The target is a bacterial protein containing a DUF7718 domain. Its binding site spans several strands, a short loop and a neighbouring helical surface.

Target sequence: MAEKEYLIRLGGRARKRHYHKTDKGQMVTFMVQMEVEVEEGVWKPVIRYDCAHNFAHRDRYNLKGDRDKEEIPLSYTDSLDLADKDINGNWDIYQERFLRGDFP

The starting design is a 93-residue minibinder: GPVPKEEMSPEEYEELSARVREIARSDLPDAEKAAQYERLAARYPGVFAHAILMLVSEIIDEAEERGELDDPEKKARVYAFAEELQEFVHRAQ

This is the structural model for those sequences.
Amino acid sequence: MAEKEYLIRLGGRARKRHYHKTDKGQMVTFMVQMEVEVEEGVWKPVIRYDCAHNFAHRDRYNLKGDRDKEEIPLSYTDSLDLADKDINGNWDIYQERFLRGDFP
Amino acid sequence: GPVPKEEMSPEEYEELSARVREIARSDLPDAEKAAQYERLAARYPGVFAHAILMLVSEIIDEAEERGELDDPEKKARVYAFAEELQEFVHRAQ
Repeated sequence: MAEKEYLIRLGGRARKRHYHKTDKGQMVTFMVQMEVEVEEGVWKPVIRYDCAHNFAHRDRYNLKGDRDKEEIPLSYTDSLDLADKDINGNWDIYQERFLRGDFP
Repeated sequence: GPVPKEEMSPEEYEELSARVREIARSDLPDAEKAAQYERLAARYPGVFAHAILMLVSEIIDEAEERGELDDPEKKARVYAFAEELQEFVHRAQ
């Protein structure tokens, strides 16, 4: 069983964090999280996709840390693909909404 | 020695993902494909693993759409190819 964690710089003050765990080359779990640096060295989650148990979910956070949770009825790999495309395509808008105190 | 943290730009990430798909679908000999995968995995182990996992999903989805998973012989070939790709993820651990 192996774990990988890596960062994608999105631009502005935003980054995307990827984590996955594999067993014999097959994905067992994943997490993809958009983060924004609100102060020097202080990063807050904006959107988090991860799998738990038998399905994936998405958490949306506002600046205060309130959480809006949604279940995603897709396979782990389809959910990972959705997370990647959603954040890659929308991070700039999500950052703007988040920094003004809105949910992304 | 110190190992750089794996961090990249969105453009680098897209380029690596496209490269993995290009290699997998190319007419290159198996040994050359393996060598190119090994170079990418050495440089970008996490992103390489992600790209392979996505490619495996694409291959299986395409086979399902073509009805190939209903034929046991075609299904076996699809999963054998997927397993070969997953083995590179395992070796890159």

All structures and outcomes here come from computation, so they are plausible estimates rather than measurements.

At the start, binder residues E6 and M8 form backbone hydrogen bonds with the target strand carrying L7 and R9. The binder's third helix lies against target T77, L80 and D81, and its fourth meets the target loop at K24 and G25. Each step edits the template, meaning the best design so far.

## Step 1: M54N

With M54N, in the third helix, predicted affinity falls. The methionine rests against target T77, L80 and D81, and the shorter, more polar asparagine probably covers that patch less well. The variant cannot be placed reliably, so its contacts are unknown, and the template stays the same.

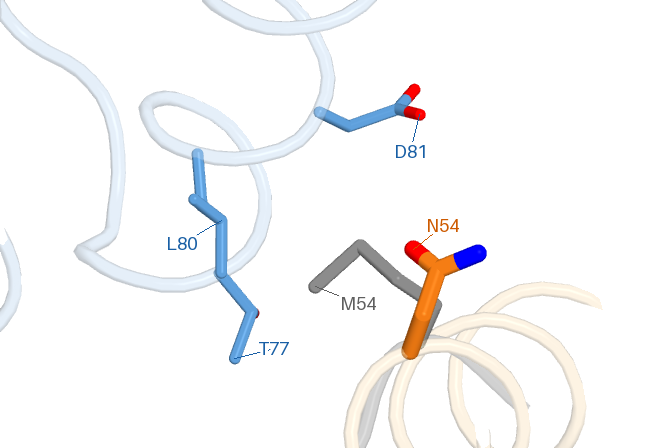
M54N overlaid on the template's pose, with the old side chain in gray, the new one in orange, and target T77, L80 and D81 in blue. Here and below, any dashes link polar atoms that lie close in one sampled model; some don't hold up in repeat predictions, and the text doesn't count them.

## Step 2: Q93N

Q93N, at the binder's C-terminus, comes out ahead in the prediction. Both amides touch target A2, but asparagine adds a hydrogen bond to target T22, while binder A92 loses its backbone hydrogen bond to target K4. The shorter side chain may hold its amide at a better distance from the threonine. This variant becomes the template.

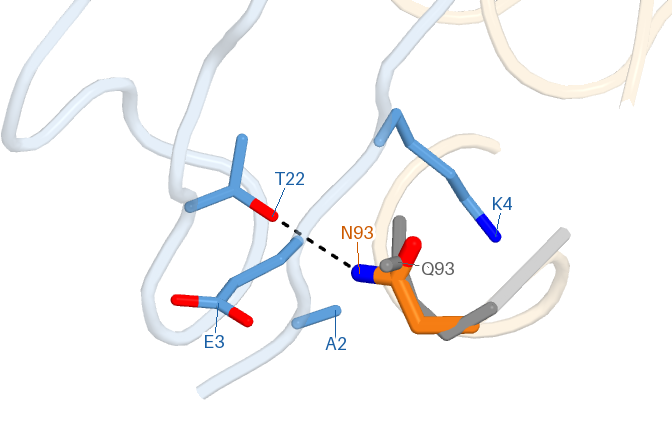
Q93N with target A2, E3, K4 and T22.

## Step 3: M54Q and Q86R

Pairing M54Q with Q86R lowers predicted affinity, and neither is kept. In the template, M54 contacts target L80 and D81, and Q86, in the fourth helix, lies against target G25. The variant has no dependable pose. A second polar replacement at position 54 fits a preference for a hydrophobic side chain, though the arginine could also be responsible.

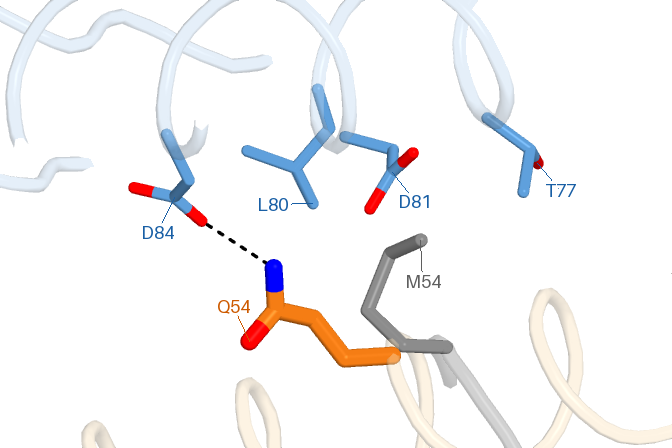
M54Q with target T77, L80, D81 and D84.

## Step 4: R25Y

The prediction puts R25Y behind the template. This arginine, in the binder's first helix, makes no lasting contact with the target, and the variant's placement is uncertain. Contacts do not explain the result, and the edit is dropped.

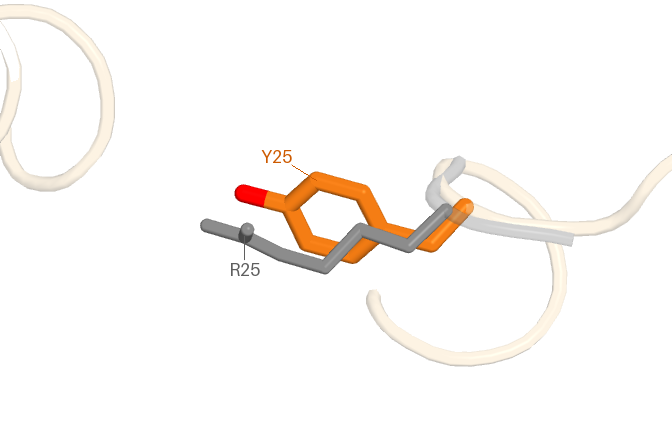
R25Y, with no target residue near enough to be drawn.

## Step 5: E14K and L53T

When E14K and L53T are made together, predicted affinity falls sharply, so the template stands. Binder E14, in the first helix, only grazes target N88, while L53, in the third, sits against target M27. Threonine may be too small and polar for that methionine. However, no clear pose emerges, and the charge reversal at position 14 could matter too.

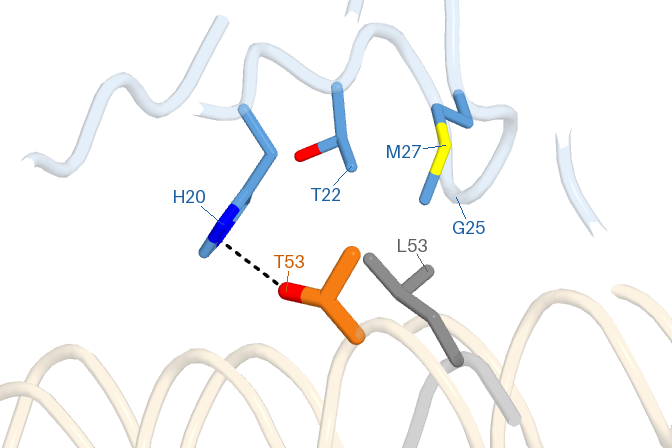
L53T with target H20, T22, G25 and M27.

## Step 6: H50E

H50E comes out far behind in the prediction. From the third helix, the histidine hydrogen-bonds to target Y6 and nestles against both that tyrosine and target L80. Glutamate removes the ring and brings a negative charge near target D84, either of which might explain why the variant finds no convincing pose. H50 stays.

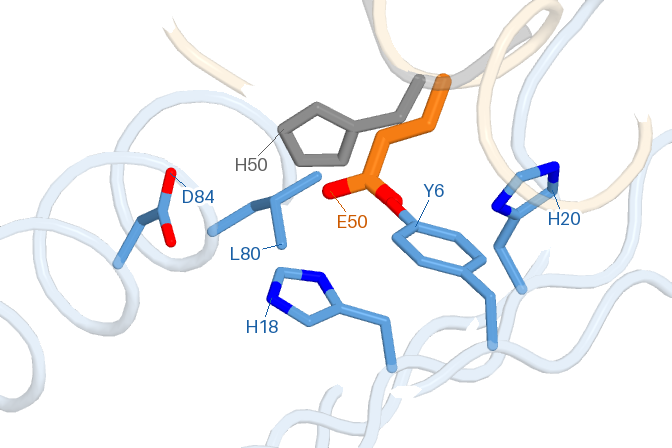
H50E overlaid on the template's pose, with target Y6, H18, H20, L80 and D84.

## Step 7: S57D and Q86I

Predicted affinity falls steeply with S57D and Q86I, and both are discarded. Binder S57 hydrogen-bonds to target T77, and binder Q86 touches target G25. An aspartate could be repelled by nearby target D78, while a branched isoleucine might fit poorly against the loop. The variant's contacts are unresolved, and the two effects cannot be separated.

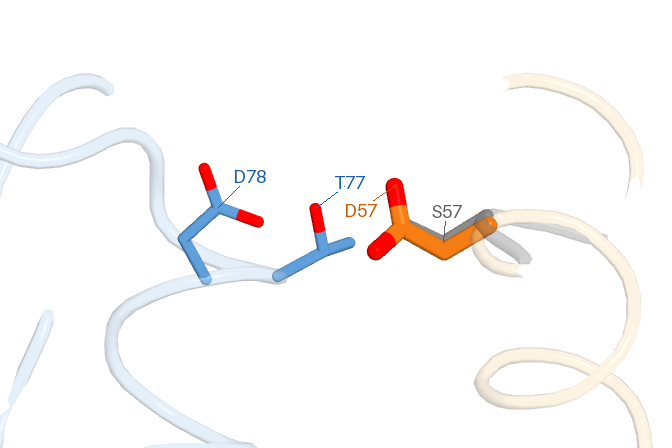
S57D overlaid on the template's pose, with target T77 and D78.

## Step 8: G46S and H90L

The variant carrying G46S and H90L lands far behind in the prediction and is set aside. Binder G46, in the third helix, brushes target K4, Y6 and H20, so even a serine might crowd it. Binder H90, in the fourth, leans on target K24, which may suit a polar ring better than leucine. With no trustworthy pose, both explanations remain tentative.

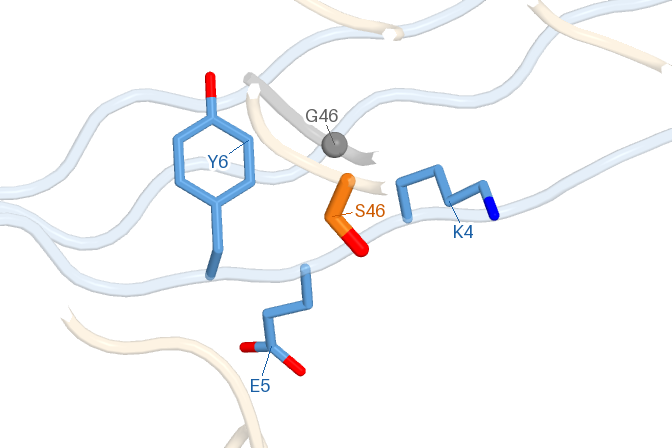
G46S with target K4, E5 and Y6.

## Step 9: E6K

E6K brings a large fall in predicted affinity and is not kept. This binder loop residue lies against target Y6 and shares a backbone hydrogen bond with target L7. Lysine could in principle make the same bond, so the side chain is the likelier cause, perhaps because the target strand already carries positive charges at K4 and R9. The variant's pose is too uncertain to check this.

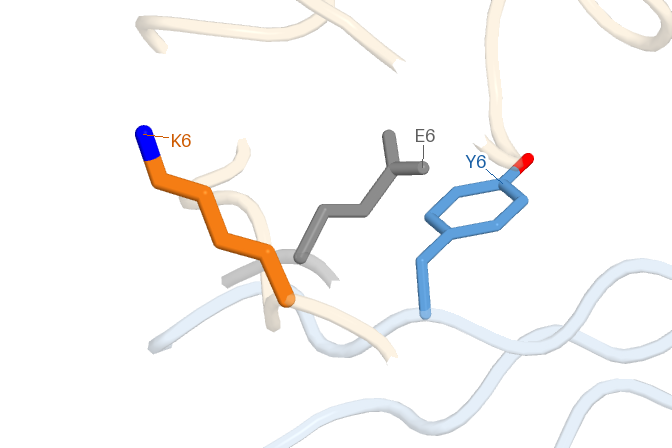
E6K overlaid on the template's pose, with target Y6.

## Step 10: L53F and H90R

Together, L53F and H90R come out behind in the prediction, leaving the template unchanged. The original residues contact target M27 and K24, respectively, and their replacements cannot be located with confidence. Phenylalanine is still hydrophobic but may be too bulky, while arginine would put a positive charge beside a lysine. Either could account for the loss.

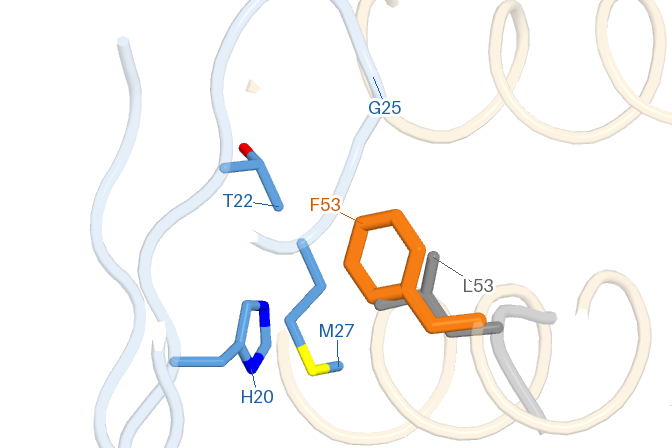
L53F with target H20, T22, G25 and M27.

## Step 11: P10W

With P10W, at the start of the first helix, predicted affinity rises sharply. Proline touches target I8 and R9. Tryptophan keeps the I8 contact, reaches target N88 and forms a backbone hydrogen bond with target R9. Proline has no backbone NH to donate, so replacing it plausibly extends the strand pairing.

The gain comes despite the loss of a salt bridge from binder E12 to target R9 and of the hydrogen bond from binder H50 to target Y6. The template now carries P10W and Q93N.

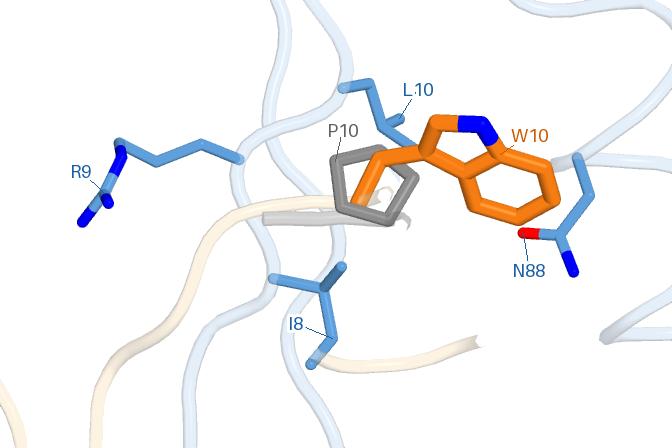
P10W with target I8, R9, L10 and N88.

## Step 12: W10L and E15R

W10L with E15R comes out far ahead in the prediction, and both enter the template. Leucine preserves the backbone bond to target R9 and the contacts with target I8 and N88, and adds one with target L10. Binder L53 also gains a contact with target Q26.

Position 15, in the first helix, has no stable target contact before or after. A snugger hydrophobic fit at position 10 is therefore an appealing explanation, but neither edit is tested alone.

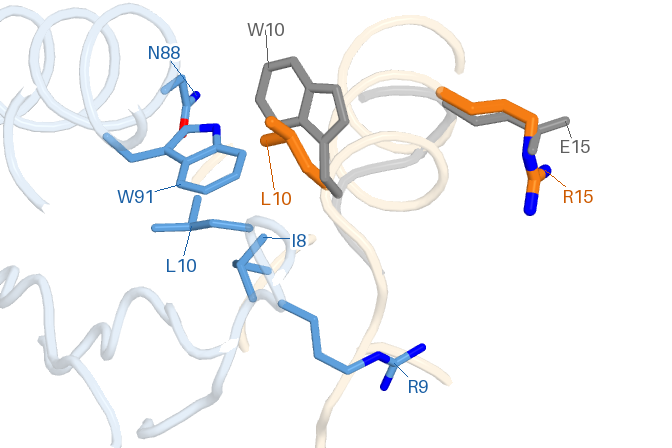
W10L and E15R with target I8, R9, L10, N88 and W91.

## Step 13: E7Q

Predicted affinity falls a long way with E7Q. In the binder's short strand, the glutamate lies across target L7 and R9 and forms a salt bridge with that arginine. Glutamine, similar in size but neutral, holds no consistent contact.

The pose also shifts: binder H50 loses a hydrogen bond to target D84, and binder L53 leaves target Q26 and M27. This suggests that the charge pair helps align the whole binder. E7 is retained.

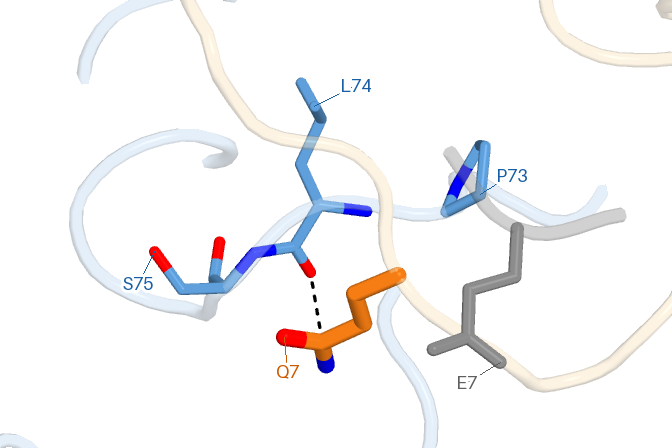
E7Q with the template overlaid on the variant's pose, showing target P73, L74 and S75.

## Step 14: E6Y and H90T

The prediction places E6Y with H90T far behind, so neither carries forward. The new tyrosine keeps the backbone bond to target L7 but loses the packing against target Y6. Threonine trades the contact with target K24 for a hydrogen bond to the backbone of target G25.

Meanwhile, binder V3 meets target E3 and K4, and binder P4 comes away from target E5, Y6 and L7. The new contacts apparently fail to make up for the old, though either edit could be at fault.

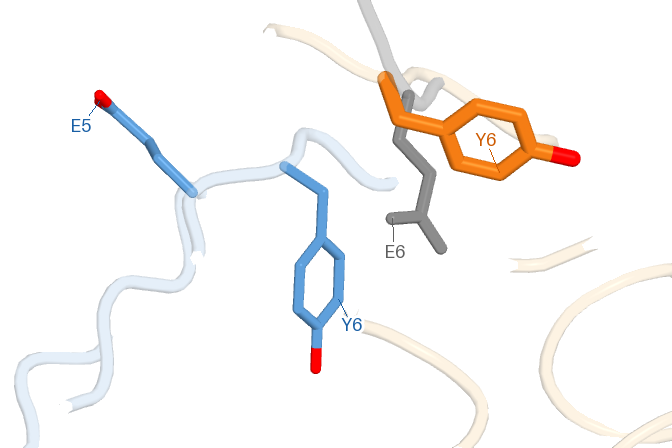
E6Y with target E5 and Y6.

## Step 15: Y13T

Y13T lowers predicted affinity. From the first helix, the tyrosine touches target I8 and D84 and hydrogen-bonds to the latter, whereas threonine reaches only I8. Binder M8 and L53 also lose contacts with target I8 and Q26, respectively.

Binder E12 regains its salt bridge with target R9, and binder H50 meets target H18, but these seem not to compensate for a ring long enough to link the target's strand and helix. The template keeps Y13.

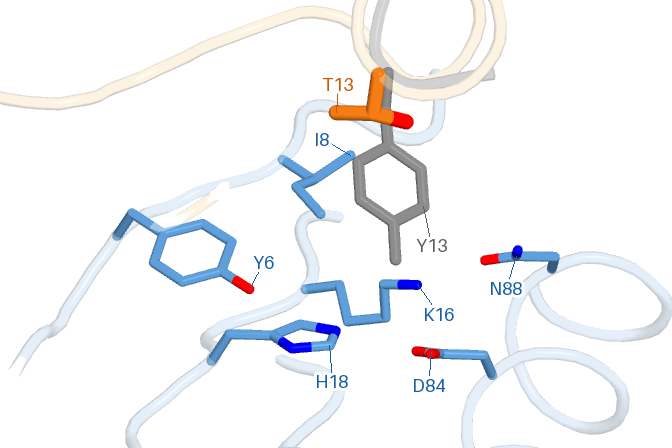
Y13T with target residues including I8, H18, D84 and N88.

## Step 16: P4N and E7Q

Combining P4N and E7Q leaves the variant far behind in the prediction, and it is dropped. In the template, loop residue P4 rests on target E5, Y6 and L7, and E7 pairs with target R9. No reliable pose is found after the edits. Because E7Q alone already causes a large predicted loss, the effect of P4N remains unknown.

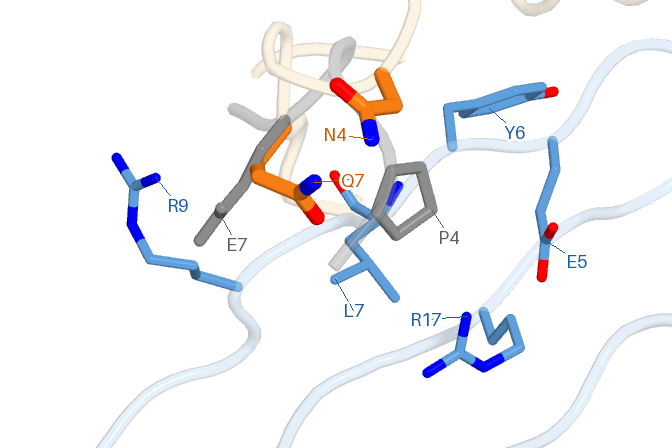
P4N and E7Q overlaid on the template's pose, with target E5, Y6, L7, R9 and R17.

## The final design

The best design in the series is the template from step 12. It differs from the start by P10L, E15R and Q93N, and has a confidently modelled interface and far higher predicted affinity.

Final sequence: GPVPKEEMSLEEYERLSARVREIARSDLPDAEKAAQYERLAARYPGVFAHAILMLVSEIIDEAEERGELDDPEKKARVYAFAEELQEFVHRAN

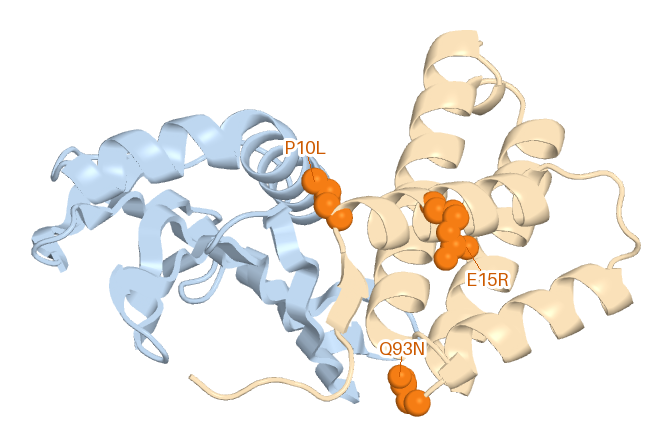
The whole final complex, with the target in pale blue, the binder in pale orange and the side chains that differ from the start as orange spheres.

Against this target, the predictions favor a binder that pairs its backbone with target L7 and R9 through positions 6, 8 and 10. Position 7 does best with a negative charge facing target R9. Position 10 benefits from a free backbone NH and a hydrophobic side chain beside target I8, and position 13 from a tyrosine that reaches target D84.

In the third helix, they favor histidine at position 50 and methionine at 54, both against target L80. At the C-terminus, asparagine is preferred to glutamine. Paired edits suggest, less firmly, keeping binder G46, L53, S57, Q86 and H90.

The predictions argue against proline at binder position 10, lysine at 6, loss of the charge at 7, a short side chain at 13, polar amides at 54, and new acidic residues facing the target's already acidic helix.